A phenylalanine on a helix of bacteriohemerythrin, the target, lies in the middle of the site covered by an 85-residue, three-helix minibinder. All structures and outcomes here are model predictions, not measurements.

Target sequence: MDLVTWDNSYSVKINSIDEQHKKLIDIINRLHAAMSEGKSKEHISDILKEVLDYTKYHFTYEEELMQKAGYEDLEGHKQIHNKFISEIENFCERHKKGDLFLSFELSTSLFDWLINHIKGTDMLYTEKMLAQGLN

Starting binder: SEEEEREEIRRVARRFERELSRILSKPPDDIKALFAYLMLYYDLREVVQQPLYRGVKALQRELDEMEARKDDVERRFRRSMRELR

A model of the two together, with the target as the first chain:
């Protein structure tokens, strides 16, 4: 069963960003399912790499749209993105080493970020993007 | 050494106890706390299967306690997620 199910309350009204958020939710649901089912460390590690790779792609995409829209705090948003990427990279390395508590720390960070990022911080820039006709 | 292993076991057991205590100090339907409970449970379930930690009574006792609550926590988490939107 899915941890997070998409509905319109998650929409930021920009189709391309909504589709990427749906994809990120799907990957996180797969990570949760793998942990719940006790899948191998290798299988979970593969999904973690997918989370990292897609998050990097998604953040680059958002930043390009913010630049096109003239969003005033692009550099502040980039710093938030960079910090989160570094955090995921650290979790991936610790998972490879077999660190304990990693599922707890990683998953709670991802869950908190997902909820706060999609429903909170993304709204700050989407009004600017809509005003410029970006989609 | 055996002493280093015993100290590692104590450190790990106290970490699980501390994190669970922090989780349980939150409001009963706090969605982040409910999710954290499930993730900590998954970690503890894996830890007790590792050779160093297998048979450690304190860890098994905590796992049993978390297992007893797990289904209720999962149901409350799912309800809280539905109410979030």
């Amino acid at each position: 069963m899915d941890l997070v199910t998409w509905d319109n309350s998650y929409s930021v009204k920009i189709n391309s960003i909504d589709e990427q958020h749906k994809k990120l939710i799907d990957i996180i649901n797969r990570l949760h399912a793998a942990m719940s089912e006790g899948k191998s460390k290798e299988h979970i590690s593969d999904i973690l790499k997918e989370v990292l790779d897609y998050t990097k792609y998604h953040f680059t995409y958002e930043e390009e749209l913010m630049q096109k829209a003239g969003y005033e705090d692009l550099e502040g948003h980039k710093q938030i993105h960079n910090k989160f990427i570094s955090e995921i990279e650290n979790f991936c390395e610790r998972h490879k080493k077999g660190d304990l508590f990693l599922s707890f720390e990683l998953s709670t960070s991802l869950f908190d970020w997902l909820i706060n990022h999609i429903k909170g911080t993304d709204m700050l820039y989407t009004e600017k993007m809509l005003a410029q006709g970006l989609n | 050494s055996e002493e280093e292993e015993r100290e590692e076991i104590r450190r790990v057991a106290r970490r699980f106890e501390r994190e669970l205590s922090r989780i349980l100090s939150k409001p009963p339907d706090d969605i982040k706390a409910l999710f954290a409970y499930l993730m900590l449970y998954y970690d503890l379930r894996e830890v007790v299967q590792q050779p160093l930690y297998r048979g450690v009574k304190a860890l098994q006792r905590e796992l049993d306690e978390m297992e007893a609550r797990k289904d209720d926590v999962e149901r409350r988490f799912r309800r809280s997620m539905r109410e979030l939107r």

That residue is Phe104, with the target's Leu100 and Phe101 on one side and its Leu3 and Phe111 on the other. Each variant is compared with the working design, the best so far, and its swaps are kept only if it takes that place.

Q: What do F77E and R78Y do in helix 3?

A: Predicted binding is much weaker, and the binder cannot be placed reliably. Its Phe77 lay against target Leu3 and Phe111, and its Arg78 against target Met1. Glutamate probably suits that greasy patch poorly, though either swap could contribute.

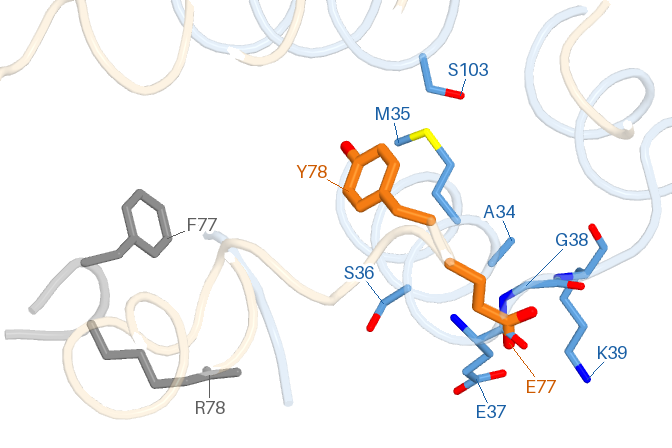
F77E and R78Y overlaid on the earlier pose, with old side chains gray, new ones orange, and target residues including Met35, Ser36 and Ser103 blue. Dashes in these pictures mark polar contacts in a single prediction; the text goes by what most predictions agree on, which may be fewer bonds.

Q: How do L40F and E46D fare in helix 2?

A: Predicted binding is stronger, making this the working design. Binder Phe40 meets target Phe101 and Phe104, as leucine did. Binder Glu46 grazed target Gly38, while aspartate has no lasting partner. Elsewhere, binder Lys32 gains a hydrogen bond to target Asn116. Neither swap can be credited alone.

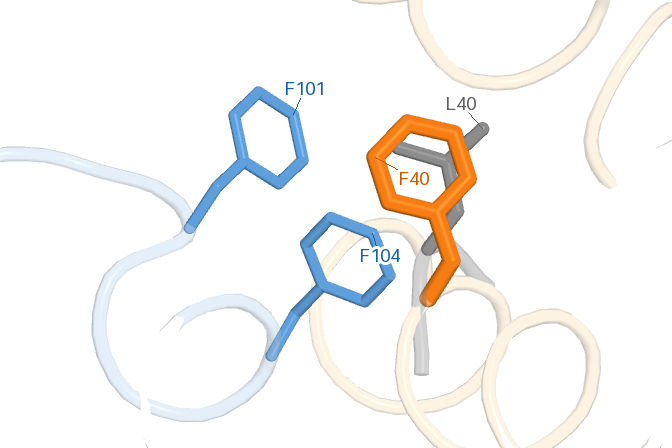
L40F beside target Phe101 and Phe104.

Q: What about D46E with Q50M, in the loop after helix 2?

A: The pair gives much weaker predicted binding. Binder position 46 stays unengaged, while Met50 rests on target Leu100, which glutamine only brushed. Binder Leu84 leaves target Lys119, but the contacts offer no clear explanation.

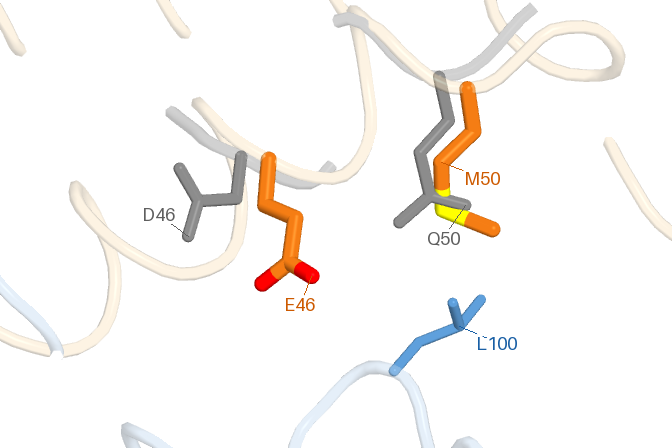
Q50M and D46E with target Leu100.

Q: What follows from F35W and M39K in helix 2?

A: Binding is predicted to be far weaker, with no dependable pose. Binder Phe35 touched target Leu3, Ile28 and Phe111, and binder Met39 reached target His32, Met35 and Phe104. Extra bulk or a buried charge could disrupt this central packing.

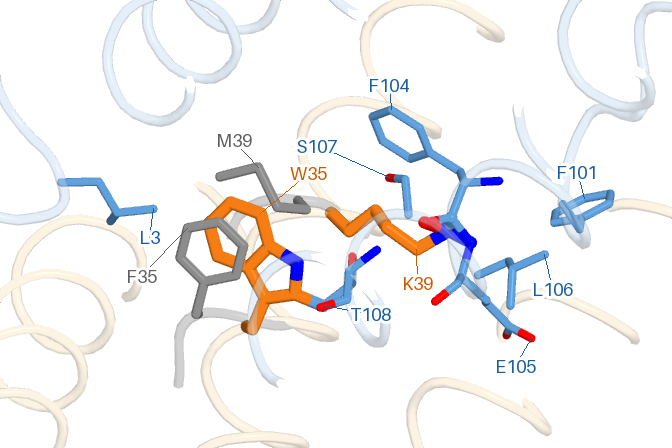
M39K and F35W near target Leu3, Phe104, Ser107 and Thr108.

Q: And E19S in helix 1 with D43G in helix 2?

A: Predicted binding becomes much weaker, and the placement is uncertain. Both original side chains touched target Phe104, and binder Asp43 hydrogen-bonded to its backbone. Glycine has no side chain to make that bond and may also loosen the helix.

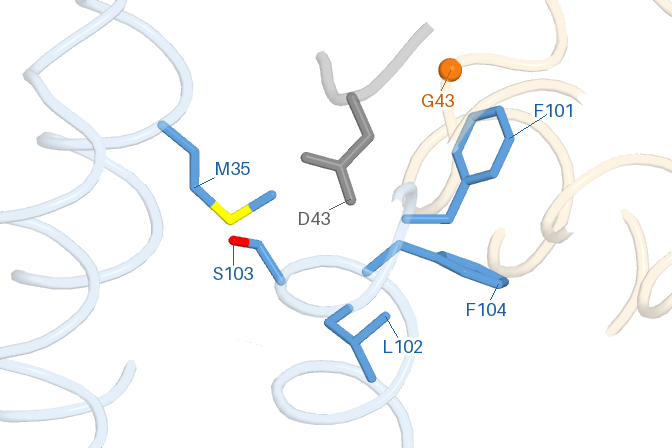
D43G overlaid on the earlier pose, near target Phe101, Ser103 and Phe104.

Q: What happens with F40K and D43W?

A: Much weaker binding is predicted, without a credible pose. Both binder positions lay against target Phe101 and Phe104. Lysine would bring charge to those rings, and bulky tryptophan cannot accept a hydrogen bond as aspartate does.

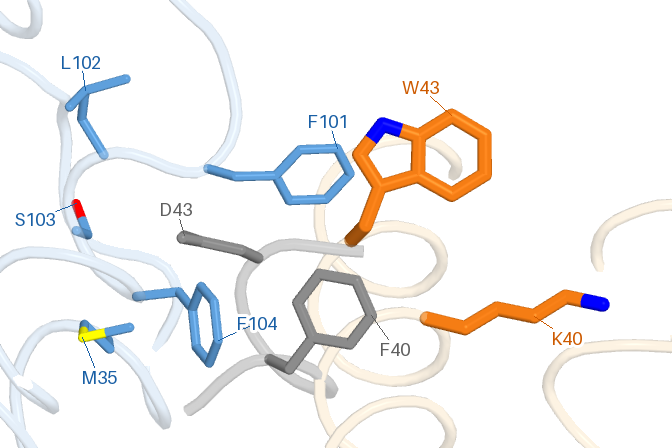
D43W and F40K overlaid on the earlier pose, beside target Phe101 and Phe104.

Q: How does helix 2 take F35E and R45H?

A: Predicted binding is far weaker, and no reliable arrangement emerges. Glutamate puts charge where binder Phe35 filled a hydrophobic patch. Histidine may be too short for the hydrogen bonds that binder Arg45 made to the backbone of target Met35 and Ser36.

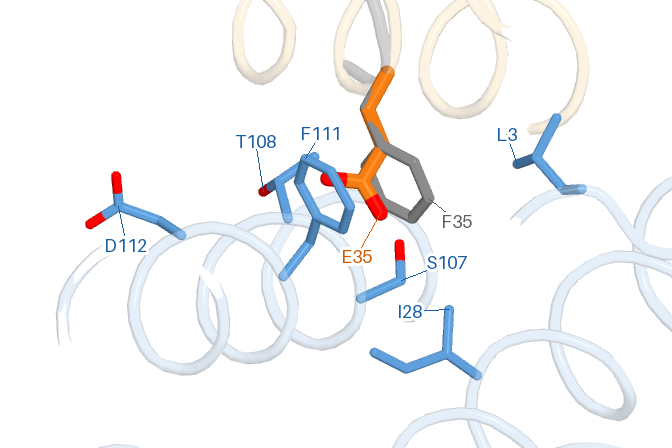
F35E overlaid on the earlier pose, among target Leu3, Ile28 and Phe111.

Q: What if A36R accompanies D43G?

A: The result is much weaker predicted binding. Binder Ala36 touched target Phe104, whereas arginine hydrogen-bonds to target Thr108. Binder Gly43 only skims Phe104 and loses the backbone bond, a loss the new contact may not offset.

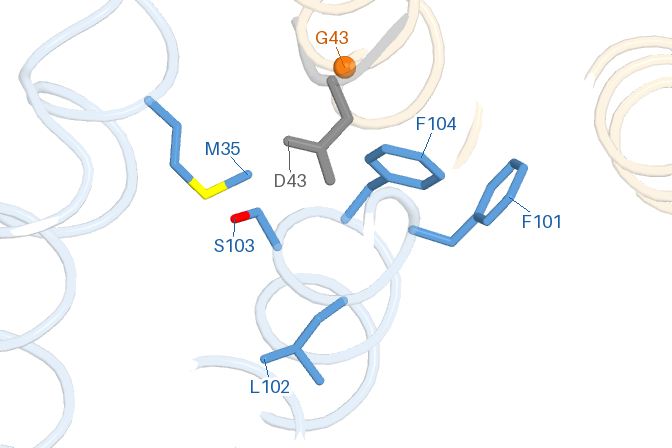
D43G with target Phe101, Ser103 and Phe104.

Q: Where do K32G and R45E, toward opposite ends of helix 2, lead?

A: They lead to far weaker predicted binding and an unresolved pose. Binder Lys32 had a salt bridge to target Asp112 and a hydrogen bond to target Asn116. Glycine offers neither, and glutamate cannot donate hydrogen bonds to the target backbone as Arg45 could.

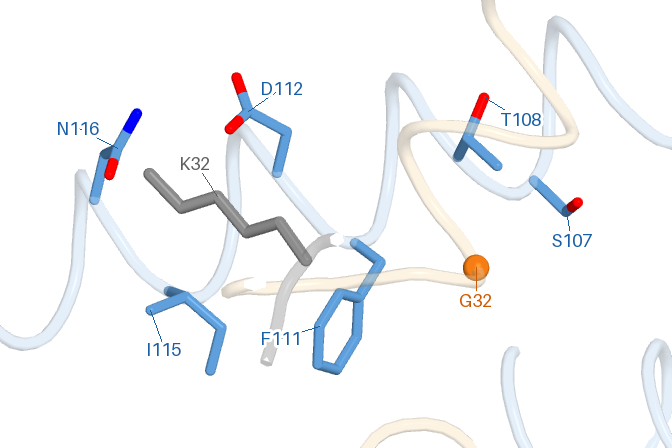
K32G overlaid on the earlier pose, near target Asp112 and Asn116.

Q: What comes of I31V in helix 2 and F77L in helix 3?

A: Modelled binding is much weaker. Valine keeps isoleucine's contact with target Phe111, but binder Leu77 retains only target Leu3, losing Val4 and Phe111. The smaller side chains may underfill this patch.

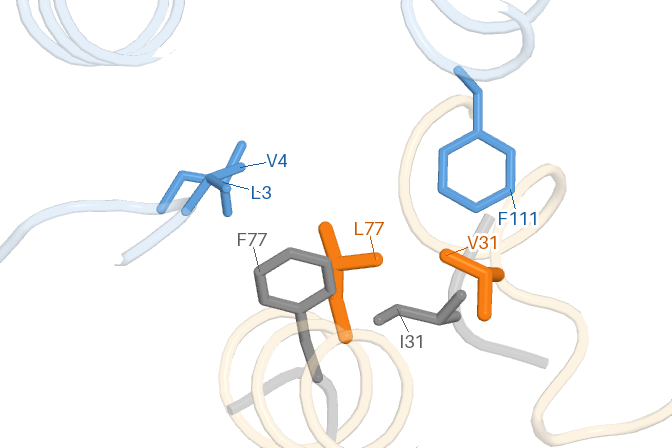
F77L and I31V beside target Leu3, Val4 and Phe111.

Q: How about F40L with D72E in helix 3?

A: Predicted binding is much stronger, and this becomes the working design. The restored Leu40 still meets target Phe101 and Phe104, while binder position 72 has no persistent contact before or after. Binder Arg15 gains a salt bridge to target Asp99 but nears the like-charged Arg94, and binder Lys32 loses its bridge to target Asp112. These mixed changes do not explain so large a gain.

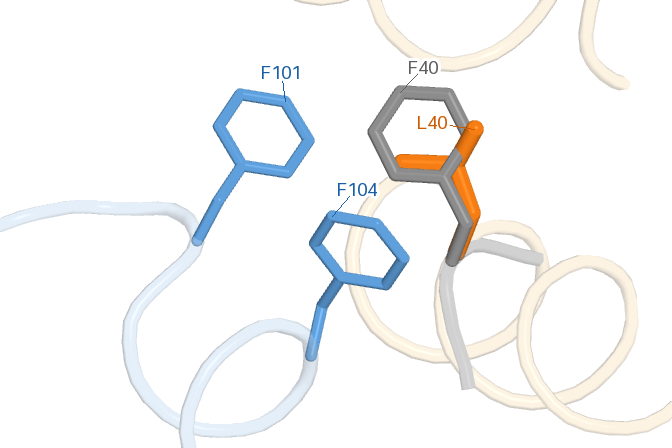
F40L beside target Phe101 and Phe104.

Q: What do R15E in helix 1 and F35W do together?

A: They make predicted binding far weaker. Binder Glu15 still touches target Phe101 but gives up arginine's salt bridges to Asp99 and Glu105, acids that may now repel it. Binder Trp35 gains target His32 while losing Ile28 and Thr108, suggesting an altered fit.

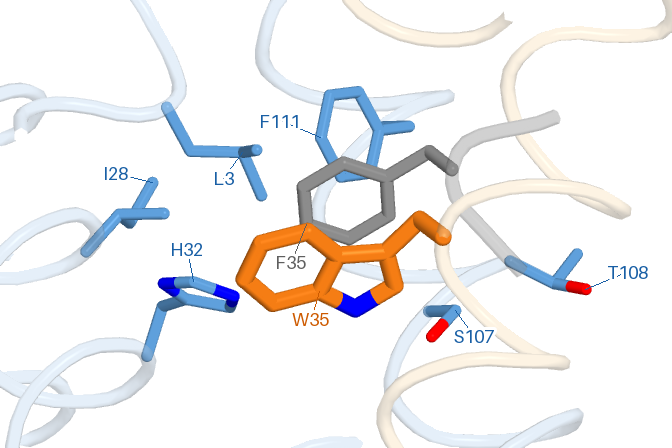
F35W among target Leu3, Ile28, His32 and Phe111.

Q: What is the effect of K32F and L40T?

A: Binding is expected to be much weaker, and no trustworthy pose is found. Phenylalanine cannot reproduce binder Lys32's hydrogen bond to target Asn116. Threonine offers less hydrophobic surface than leucine to target Phe101 and Phe104.

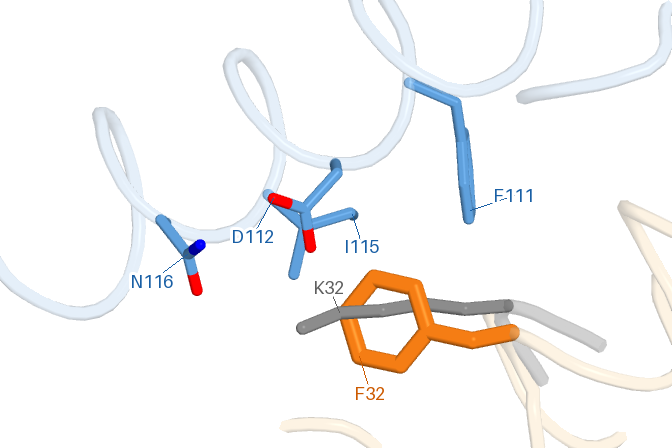
K32F near target Phe111, Asp112, Ile115 and Asn116.

Q: Suppose I31V is paired with Y42L in helix 2?

A: Predicted binding comes out much weaker. Binder Val31 still meets target Phe111, and binder Leu42 keeps tyrosine's partners, target Met35 and Ser36. Binder Arg15 loses its bridge to target Asp99, but other polar contacts form, leaving the cause unclear.

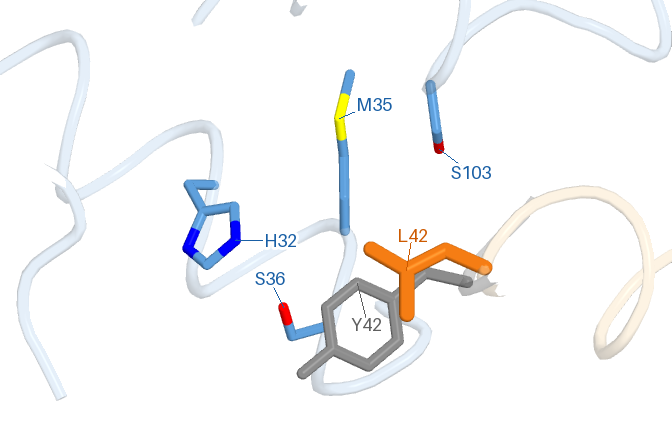
Y42L with target His32, Met35, Ser36 and Ser103.

Q: How do R14K in helix 1 and D43N fare?

A: Far weaker binding is predicted. Binder position 14 has no regular target partner either way. Binder Asn43 keeps the backbone bond to target Phe104 and adds one to Leu100, but no longer packs against Phe101 or Ser103. Aspartate's charge may matter, though this pair does not isolate it.

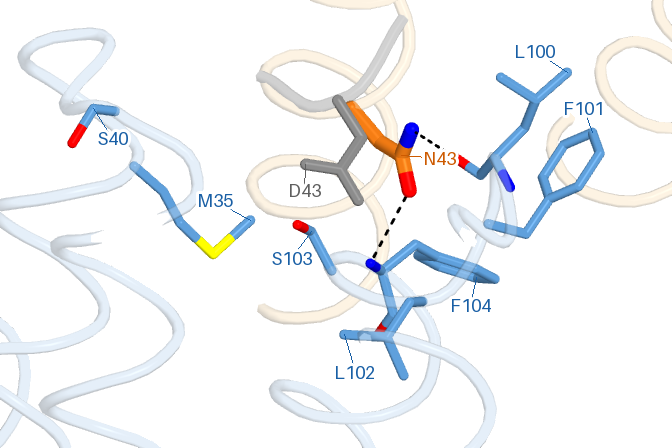
D43N near target Leu100, Phe101, Ser103 and Phe104.

Q: And E8M in helix 1 with F35Y?

A: Computed binding is much weaker. Binder Glu8 grazed target Leu100, and methionine finds no lasting contact. Binder Tyr35 keeps most of phenylalanine's partners but loses target Ile28, perhaps because its hydroxyl suits that nonpolar spot poorly.

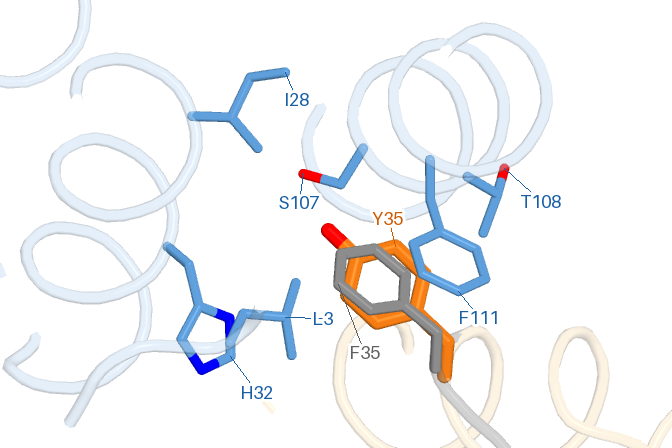
F35Y among target Leu3, Ile28, Thr108 and Phe111.

Q: What happens with L40V and F77Y?

A: Predicted binding is far weaker, and the binder shifts. Its Val40 keeps target Phe101 but loses Phe104. Its Tyr77 leaves target Leu3 and Phe111 to touch Met1 and hydrogen-bond to His32. Shorter reach at 40 or the new hydroxyl at 77 could favor the move.

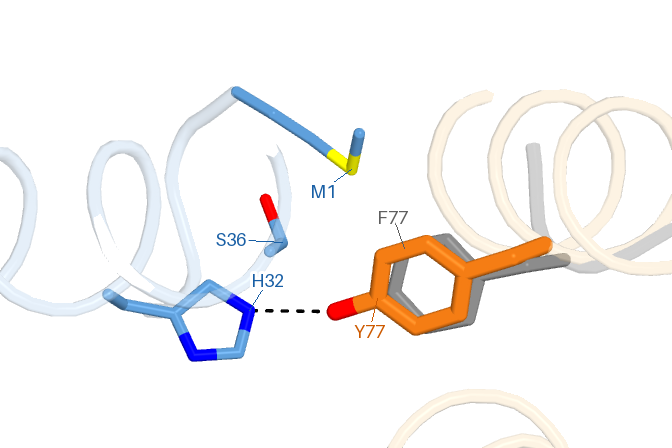
F77Y with the earlier binder overlaid on the new pose, near target Met1, His32 and Ser36.

The best design overall is the one made by F40L and D72E: SEEEEREEIRRVARRFERELSRILSKPPDDIKALFAYLMLYYDLRDVVQQPLYRGVKALQRELDEMEARKDEVERRFRRSMRELR

Its predicted binding is much stronger than the starting binder's, and its interface is modelled with confidence. Because position 40 returns to leucine, only E46D and D72E distinguish it from the start. Neither residue holds a steady target contact, so their effect is presumably indirect.

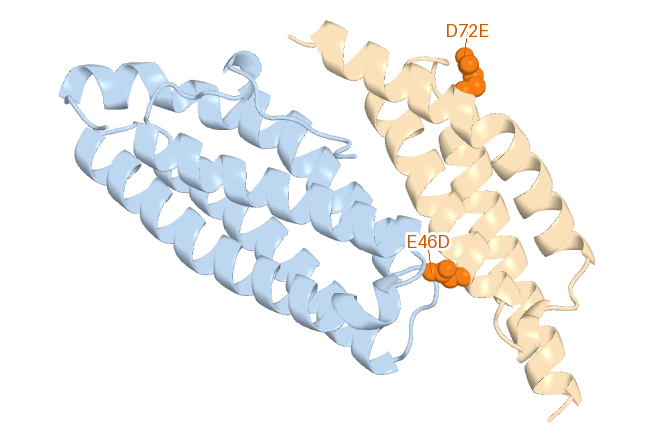
The final complex, with the target pale blue, the binder pale orange, and the E46D and D72E side chains as orange spheres.

Q: What does this target want from a binder?

A: The predictions favor well-fitted hydrophobic side chains, chiefly along helix 2. Binder Phe35, Ile31, Phe77 and Met81 cover the patch around target Leu3 and Phe111. Binder Met39 and Leu40 meet target Phe104, with phenylalanine also accommodated at 40, while binder Val12 and Val47 cover target Leu100 and Phe101. Binder Tyr42 rests against target Met35 and Ser36.

The favored polar contacts come from binder Asp43 and Arg45 bonding to the target backbone, binder Lys32 reaching target Asn116, and binder Arg15 pairing with target Asp99 and Glu105.

Since the swaps come in pairs, advice on single positions is inference. The predictions argue against charge at binder positions 35, 39, 40 and 77, against replacing Phe35 or Phe77 even with other aromatics, and against trimming the packing side chains to Val31, Val40 or Leu42. They also disfavor giving up Asp43 or the basic residues at 15, 32 and 45.